Nanobody variants against a DUF4258 domain-containing protein

The target is a bacterial DUF4258 domain-containing protein with the sequence: MIDGEGKVKEIRFSNHALLKFKVLEAHGIIINEEFVKNTILYPDRIEKGYKGRIIAQKHLDNEHVIRVIYEEFPDCIIVITFYPGRRDRYEKD

The starting nanobody, numbered sequentially and not by an antibody scheme, is: EVQLVESGGGLVQPGRSLTLSCAASGFTFSNYGMGWYRQAPGKQRELVALITHLLEDYADSVKGRFTISRDNAKNSIYLQMNSLRPEDTALYYCAKLGRFSPRGGERTADYWGQGTQVTVSS

Folding the sequences together gives this model.
Amino acid sequence: MIDGEGKVKEIRFSNHALLKFKVLEAHGIIINEEFVKNTILYPDRIEKGYKGRIIAQKHLDNEHVIRVIYEEFPDCIIVITFYPGRRDRYEKD
Amino acid sequence: EVQLVESGGGLVQPGRSLTLSCAASGFTFSNYGMGWYRQAPGKQRELVALITHLLEDYADSVKGRFTISRDNAKNSIYLQMNSLRPEDTALYYCAKLGRFSPRGGERTADYWGQGTQVTVSS
């Protein structure tokens, strides 16, 4: 979504989402903030999540995707969490 | 099966306007990005505009003149083309977008329609 000045809304990360970068790095998975933001802006697909949240999905490789759960507010977007997963589990339509 | 049906093309004079429409079926429309591409004779097909749930983006050559929109209730996208120029002459295709590159800008189109011809000529 573009704000009134033609800019994409500011994307912020919850404390839980910030921790996810460190947890995934500890398991050998490097996903940076830019990639998470690009998943929200340019998703391969979206889905509606729990309580009005949106799940944006983008491929990581031929067999894996990242799923980013976020909420949209008038002034910003807040990343609630994100996680990698198997493509065949989440691309079924 | 995925179907994309474009309409609204025609012959118009420079400076005039056209609205293209595309009706989509065979997939969960609101889950995916959509786009308009065009192909002029002897040239490669190029992206004109795309629309996702969060943003609209345009080729530099059409910014300020063209507007993409979508209506999820009608499973349709539209392209409002204003201030048409002879260089806008092309076959215009509706597309269901697939993957976007990791950095976001480049994307694949999974499916295209048959296209609708737009001719801008005196």
């Amino acid at each position: 979504m573009i704000d009134g000045e033609g800019k994409v809304k500011e994307i912020r990360f919850s404390n839980h989402a910030l921790l996810k970068f460190k947890v995934l790095e500890a398991h050998g998975i490097i996903i940076n903030e830019e990639f998470v933001k690009n998943t929200i802006l340019y998703p391969d697909r979206i889905e509606k999540g729990y309580k009005g949240r949106i799940i944006a999905q983008k491929h990581l490789d031929n067999e894996h995707v990242i799923r980013v759960i976020y909420e949209e507010f008038p002034d910003c977007i807040i990343v609630i969490t994100f996680y990698p997963g198997r493509r065949d589990r989440y691309e079924k339509d | 099966e995925v179907q994309l049906v474009e309409s609204g093309g025609g012959l118009v004079q420079p400076g005039r306007s056209l609205t293209l429409s595309c009706a989509a079926s065979g997939f969960t429309f609101s889950n995916y990005g959509m786009g308009w591409y065009r192909q002029a004779p002897g040239k490669q097909r190029e992206l004109v505009a795309l629309i996702t749930h969060l943003l609209e983006d345009y080729a530099d050559s059409v910014k300020g003149r063209f507007t993409i929109s979508r209506d999820n209730a009608k499973n349709s996208i539209y392209l409002q083309m204003n201030s048409l120029r002879p260089e806008d002459t092309a076959l215009y295709y509706c597309a269901k977008l697939g993957r976007f590159s990791p950095r976001g800008g480049e994307r694949t189109a999974d499916y295209w329609g048959q296209g609708t011809q737009v001719t801008v000529s005196s």

All structures and changes in binding described here are computed predictions, not measurements.

Design 1 substitutes N to Y at position 31 in the binder's CDR1 and G to K at position 104 in CDR3. N31 lies against target I46, and their backbones share a hydrogen bond, while G104 only grazes target N38, Y42 and K58. The pair ranks worse, so the starting sequence remains the incumbent. No reliable bound structure emerges, and the loss cannot be assigned to either substitution.

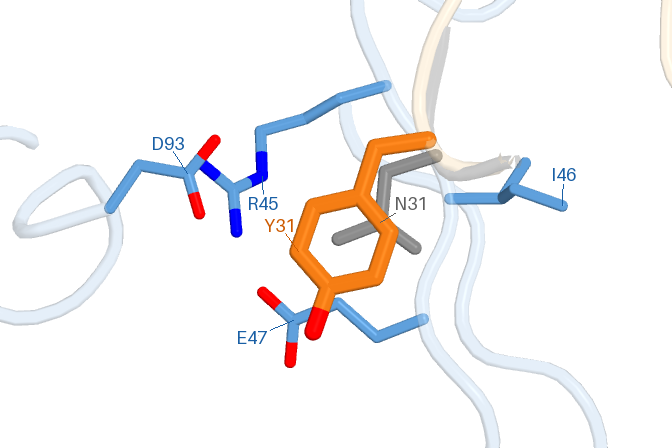
N to Y at position 31 near target R45, I46 and E47, with the old side chain gray, the new one orange and target residues blue. Each close-up shows one of several predicted models, with close polar atoms joined by dashes; a bond that most other predictions lack is treated as absent in the text.

Design 2 combines L to M at position 55 in CDR2 with L to I at position 97 in CDR3. L55 rests on target L41 and Y42, whereas L97 has no consistent partner on the target. This design ranks better and becomes the incumbent. M55 keeps both partners, I97 still has none, and the backbone of binder G104 gains a hydrogen bond to target K58. Flexible methionine may fit the hydrophobic patch well, but this comparison does not separate the substitutions.

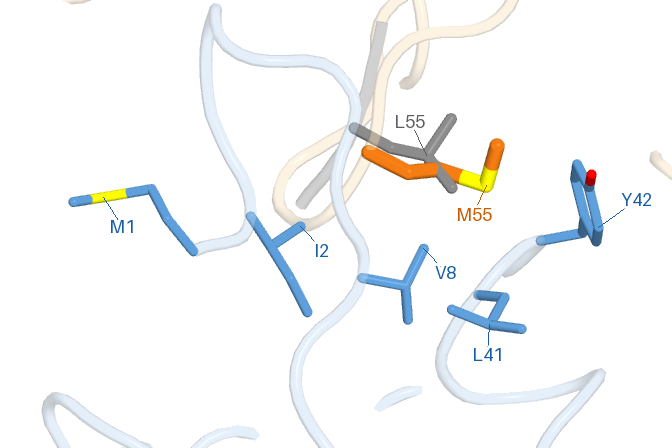
L to M at position 55, with target V8, L41 and Y42.

Design 3 makes two CDR2 substitutions, T to G at position 52 and M to E at position 55. T52 brushes target L41, and M55 covers L41 and Y42. The combination is predicted to be severely damaging and is discarded. The binder cannot be placed with confidence, possibly because glycine loosens the loop or glutamate brings charge onto a hydrophobic surface.

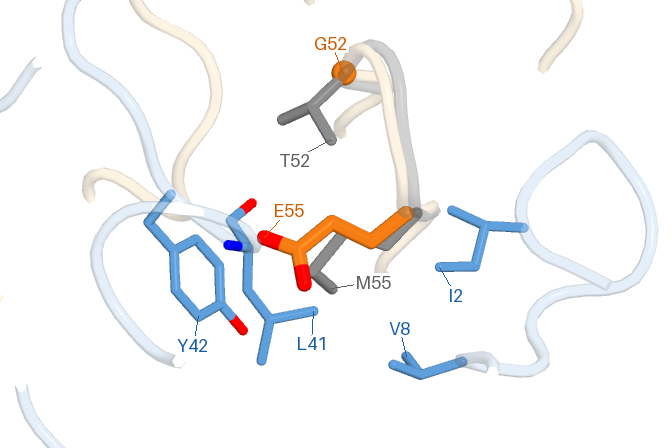
T to G at position 52 and M to E at position 55, overlaid on the incumbent's pose beside target L41 and Y42.

Design 4 carries M to E at position 55 alone, replacing the side chain that covers target L41 and Y42. It ranks far worse than the incumbent, again without a dependable structure. Glutamate is therefore enough to cause a large loss, probably because its carboxylate would shed water against this patch without adequate compensation.

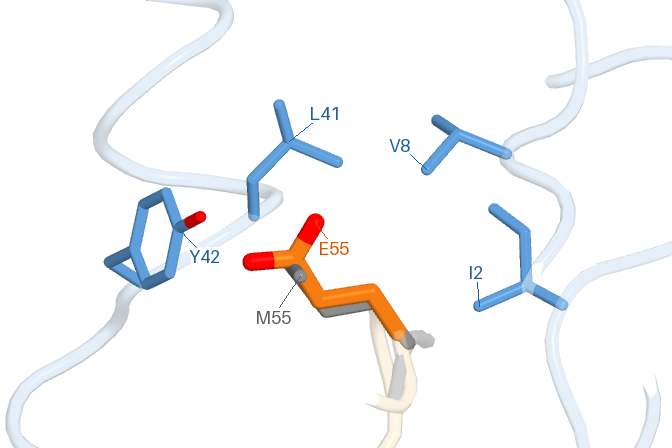
M to E at position 55, overlaid on the incumbent's pose beside target V8, L41 and Y42.

Design 5 pairs E to R at position 56 in CDR2 with G to N at position 98 in CDR3. The old residues lightly touch target D3 and D44, respectively. The pair is predicted to be advantageous, and both are kept. R56 only skims target I2, and N98 skims D44. Nearby, however, binder T52 and L54 settle against target Y42 and L41, respectively, and binder D57 hydrogen-bonds to Y42. Removing a negative charge near the target's acidic N terminus may help CDR2 approach, although N98 could also contribute.

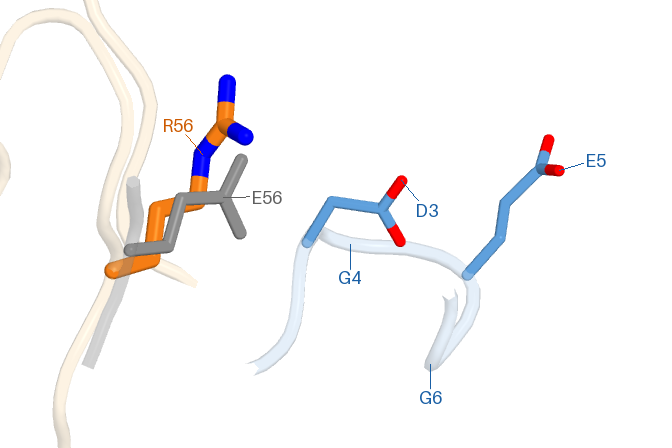
E to R at position 56, with target D3, G4 and E5.

Design 6 substitutes Y to S at position 32 in CDR1 and P to A at position 102 in CDR3. Y32 lies along target R45 and hydrogen-bonds to D93, while P102 meets target F35. The result ranks far worse and has no trustworthy bound structure. Losing either ring could remove useful packing, and alanine may also make CDR3 more flexible.

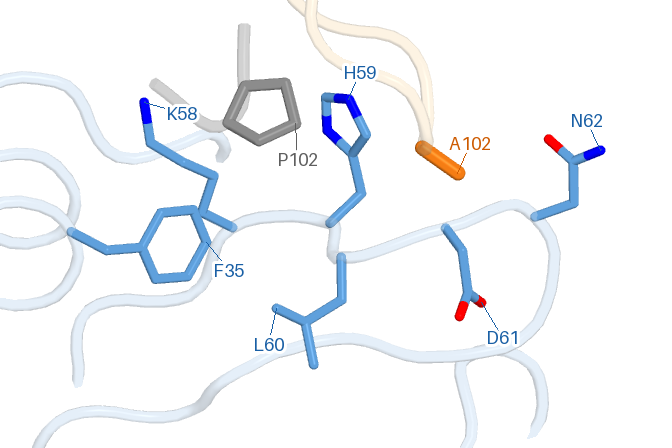
P to A at position 102, overlaid on the incumbent's pose near target F35 and H59.

Design 7 substitutes M to R at position 55, over target L41 and Y42. The predicted damage is large. Arginine retains both partners and hydrogen-bonds to Y42, and binder Y32 gains a bond to target R45, but binder T52 loses its packing against Y42. As with glutamate, the likely cost is a charge on a largely nonpolar patch.

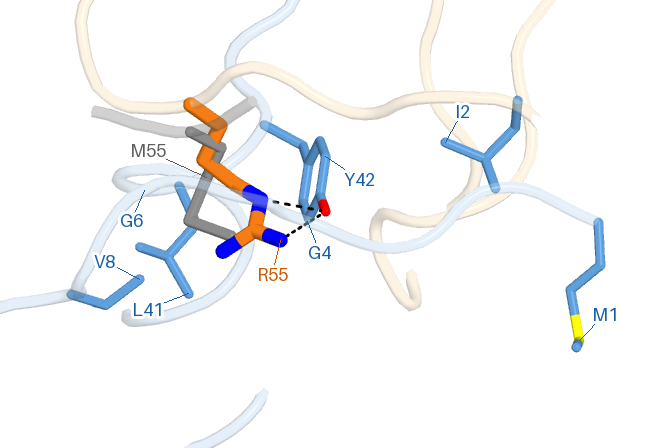
M to R at position 55, with target V8, L41 and Y42.

Design 8 introduces R to W at position 99 in CDR3. R99 lies against target D44 and H59, close to the like charge of target R87. Tryptophan ranks far worse. It moves onto target Y42 and P43, hydrogen-bonding with P43 and D44, while binder F100 loses its packing on Y42 and P43. Binder H53 also trades its bond to target E72 for one to Y70. The indole appears to compete for a surface that F100 already fills.

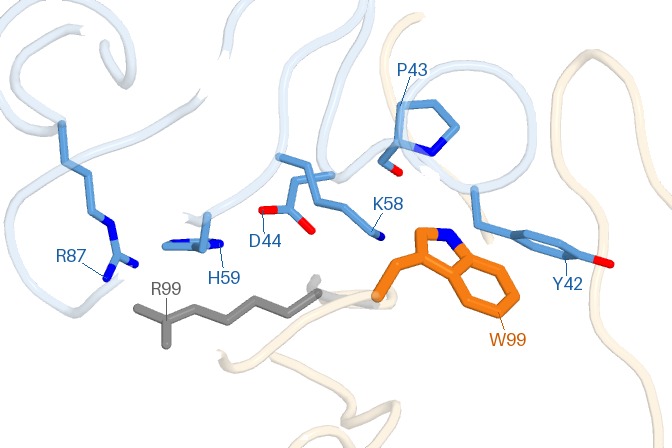
R to W at position 99, with target Y42, P43, D44 and H59.

Design 9 combines L to V at position 50 in CDR2 with R to Y at position 99. L50 touches target Y42, and R99 touches D44 and H59. Together they are predicted to be strongly damaging. V50 has no steady contact, and Y99 keeps only H59, despite new hydrogen bonds from binder Y32 and F100. Both aromatic replacements at position 99 give up packing on acidic D44, suggesting that arginine suits this site, though the shorter valine may share the blame.

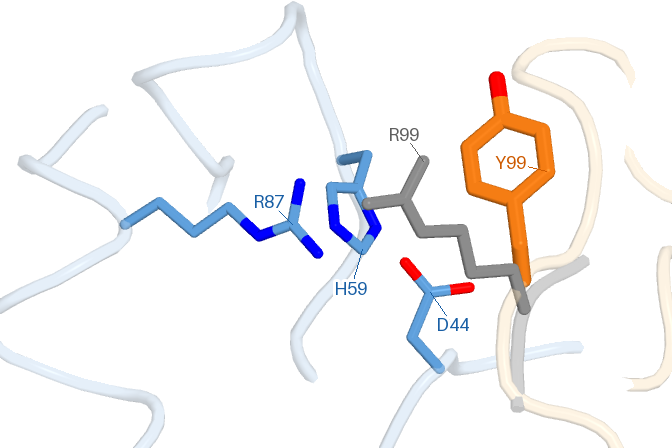
R to Y at position 99, with target D44, H59 and R87.

Design 10 joins M to R at position 55 with P to F at position 102. M55 sits on target L41 and Y42, and P102 on F35. This variant ranks far worse than the incumbent. R55 additionally reaches target G4 and V8, and F102 keeps F35 while its backbone bonds to N38, but the binder's N31 side chain loses a hydrogen bond to the I46 backbone. Arginine alone is already damaging, so phenylalanine's effect is unresolved.

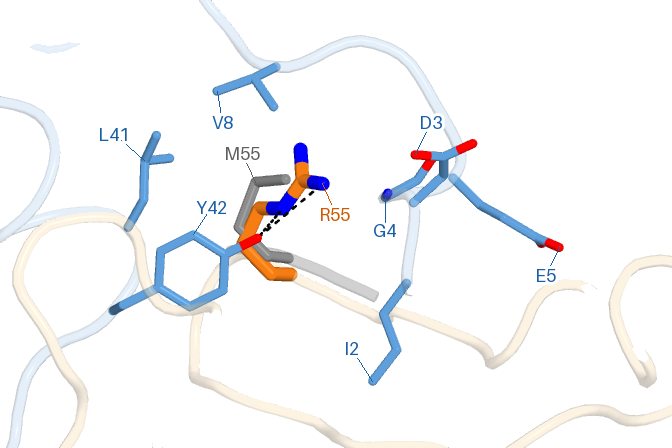
M to R at position 55, with target G4, V8, L41 and Y42.

Design 11 substitutes I to L at position 97, where isoleucine makes only glancing contact with target D44. It ranks worse, and I97 stays. Leucine touches D44 just as lightly, and binder Y32 gains a bond to target R45, so the contacts do not explain the loss. Isoleucine may better support the base of CDR3.

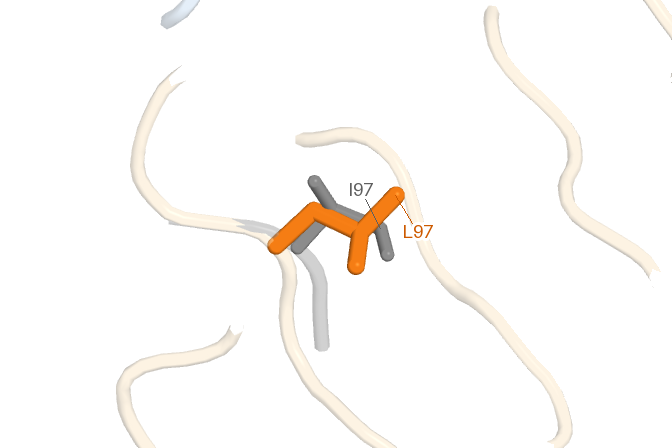
I to L at position 97, with no target residue near enough to draw.

Design 12 pairs M to L at position 55 with P to F at position 102, altering the contacts with target L41 and Y42 and with F35, respectively. The pair is predicted to be highly damaging, and no reliable complex is obtained. Leucine is compatible with the starting pose, and both designs containing F102 fare badly, which casts suspicion on phenylalanine without isolating it.

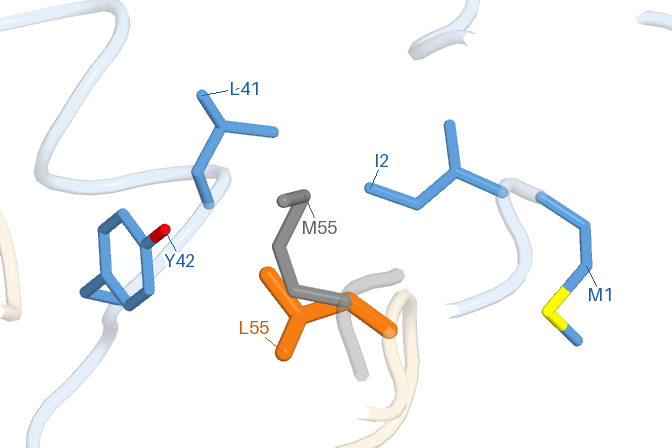
M to L at position 55, with target I2, L41 and Y42.

Design 13 substitutes N to S at position 31. In the incumbent, N31 presses against target I46 and hydrogen-bonds to its backbone through both main chain and side chain. Serine ranks better and is carried forward. It preserves both bonds while giving up the packing, so its short hydroxyl side chain may supply the same bonding with less crowding.

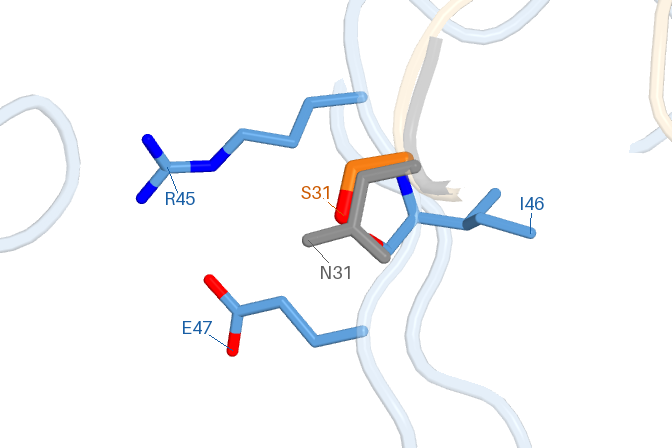
N to S at position 31, with target R45, I46 and E47.

Design 14 alters CDR2 with M to V at position 55 and D to I at position 57. M55 now spans target V8, L41 and Y42, and D57 both touches and hydrogen-bonds to Y42. The design ranks worse. Each new residue contacts only Y42, binder L50 and T52 lose their packing on that ring, and T52 loses a bond to the target L41 backbone. Despite gains at binder H53 and P102, shorter reach and lost hydrogen bonds plausibly loosen CDR2.

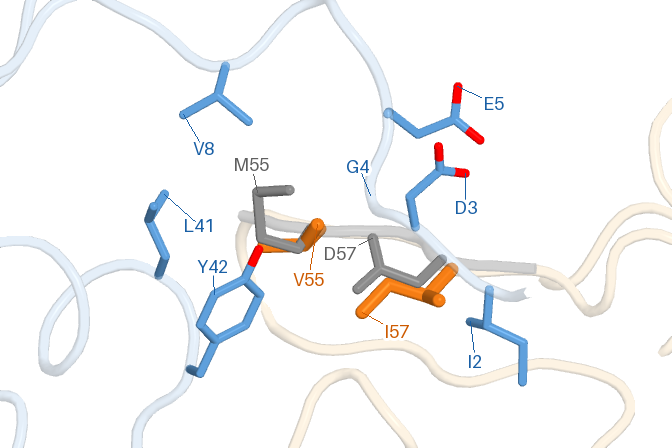
M to V at position 55 and D to I at position 57, with target V8, L41 and Y42.

Design 15 introduces S to T at position 31, where serine hydrogen-bonds to the backbone of target I46. The predicted damage is severe. Threonine keeps the main-chain bond but loses the side-chain bond and leans on target R45, while binder R99 gains a bond to target H59. Branching next to the backbone may turn the hydroxyl away from its partner.

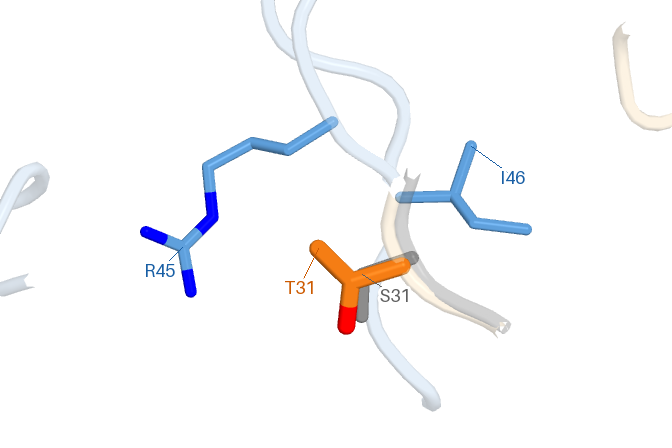
S to T at position 31, with target R45 and I46.

Design 16 substitutes Y to K at position 58 in CDR2, where tyrosine rests against target D3. Lysine is predicted to be advantageous and joins the incumbent. Binder K58 pairs its backbone with that of D3 and forms a salt bridge with target E5. Binder D57 gains contact with target I2 and D3, and framework L47 with I2. Charge complementarity probably helps draw the acidic N terminus alongside CDR2.

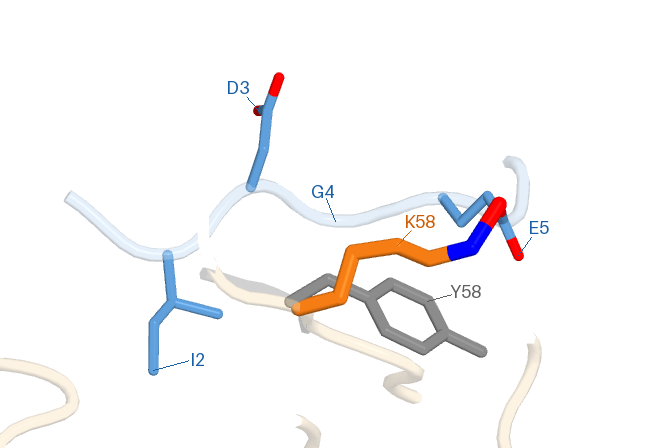
Y to K at position 58, with target I2, D3 and E5.

Design 17 combines S to Y at position 31 with P to Q at position 102. S31 bonds to the target I46 backbone, and P102 lies against target F35 and H59. The pair is predicted to be tolerated, ranking about level, and the incumbent stands. Y31 keeps the main-chain bond and spreads over target R45, I46 and E47. Q102 retains proline's partners and adds hydrogen bonds to target N38, H59 and L60. These gains may offset the loss of serine's side-chain bond and of the contacts that binder L47 and D57 make with the target's N terminus.

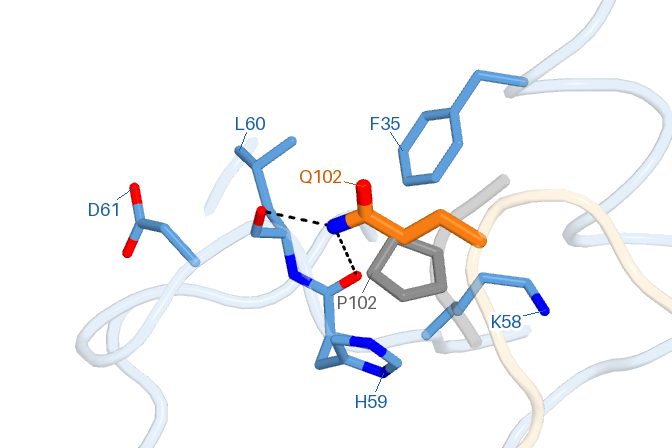
P to Q at position 102, with target F35, H59 and L60.

Design 18 substitutes H to L at position 53 and D to I at position 57, both in CDR2. H53 sits against target I46 and I54 and hydrogen-bonds to E72, while D57 touches target I2, D3 and Y42 and bonds to Y42. The variant ranks far worse, with no credible bound arrangement. Neither new side chain can hydrogen-bond, which may explain the loss, but their shares are unknown.

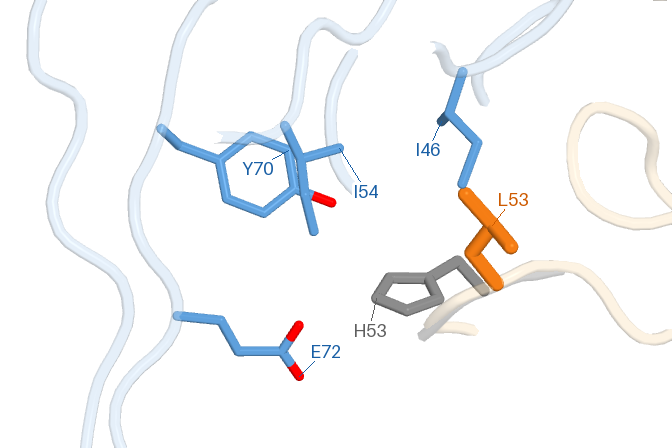
H to L at position 53, overlaid on the incumbent's pose near target I46, I54 and E72.

Design 16 is the best overall and ranks far better than the start. It carries S31, M55, R56, K58, I97 and N98, and its interface is predicted with confidence. Its sequence is: EVQLVESGGGLVQPGRSLTLSCAASGFTFSSYGMGWYRQAPGKQRELVALITHLMRDKADSVKGRFTISRDNAKNSIYLQMNSLRPEDTALYYCAKINRFSPRGGERTADYWGQGTQVTVSS

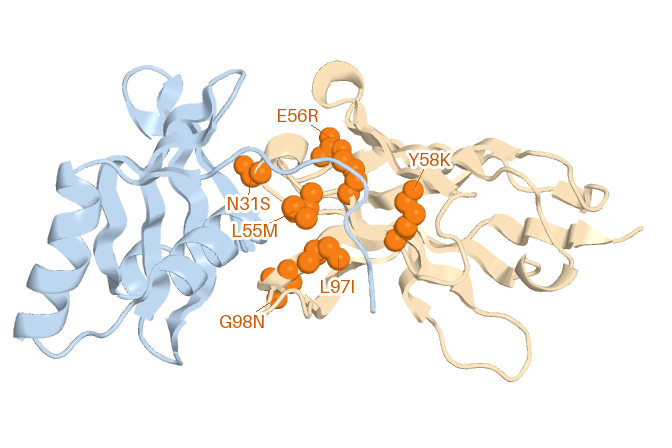
The whole final complex, with the target pale blue, the binder pale orange and side chains that differ from the start as orange spheres.

The predictions favor a binder that surrounds target L41 and Y42 using L50, T52, L54, M55 and F100, with a long, uncharged side chain at position 55. Around this core they favor precise polar contacts: serine at 31 against the target I46 backbone, and lysine at 58 beside target E5, accompanied by a salt bridge from framework K63 to target D3. Arginine at 99 is preferred beside target D44 and H59, and isoleucine outranks leucine at 97 despite minimal contact. The best design also retains hydrogen bonds from binder Y32, H53 and D57 to target D93, E72 and Y42, respectively, and P102 against target F35, although none of these positions is tested alone.

The predictions disfavor either charge at position 55, threonine at 31 and a bulky aromatic at 99 that displaces F100. They also disfavor combinations that exchange the hydrogen-bonding side chains of CDR2 for purely hydrophobic ones. Added contacts are not expected to help when they disturb the packing around target Y42.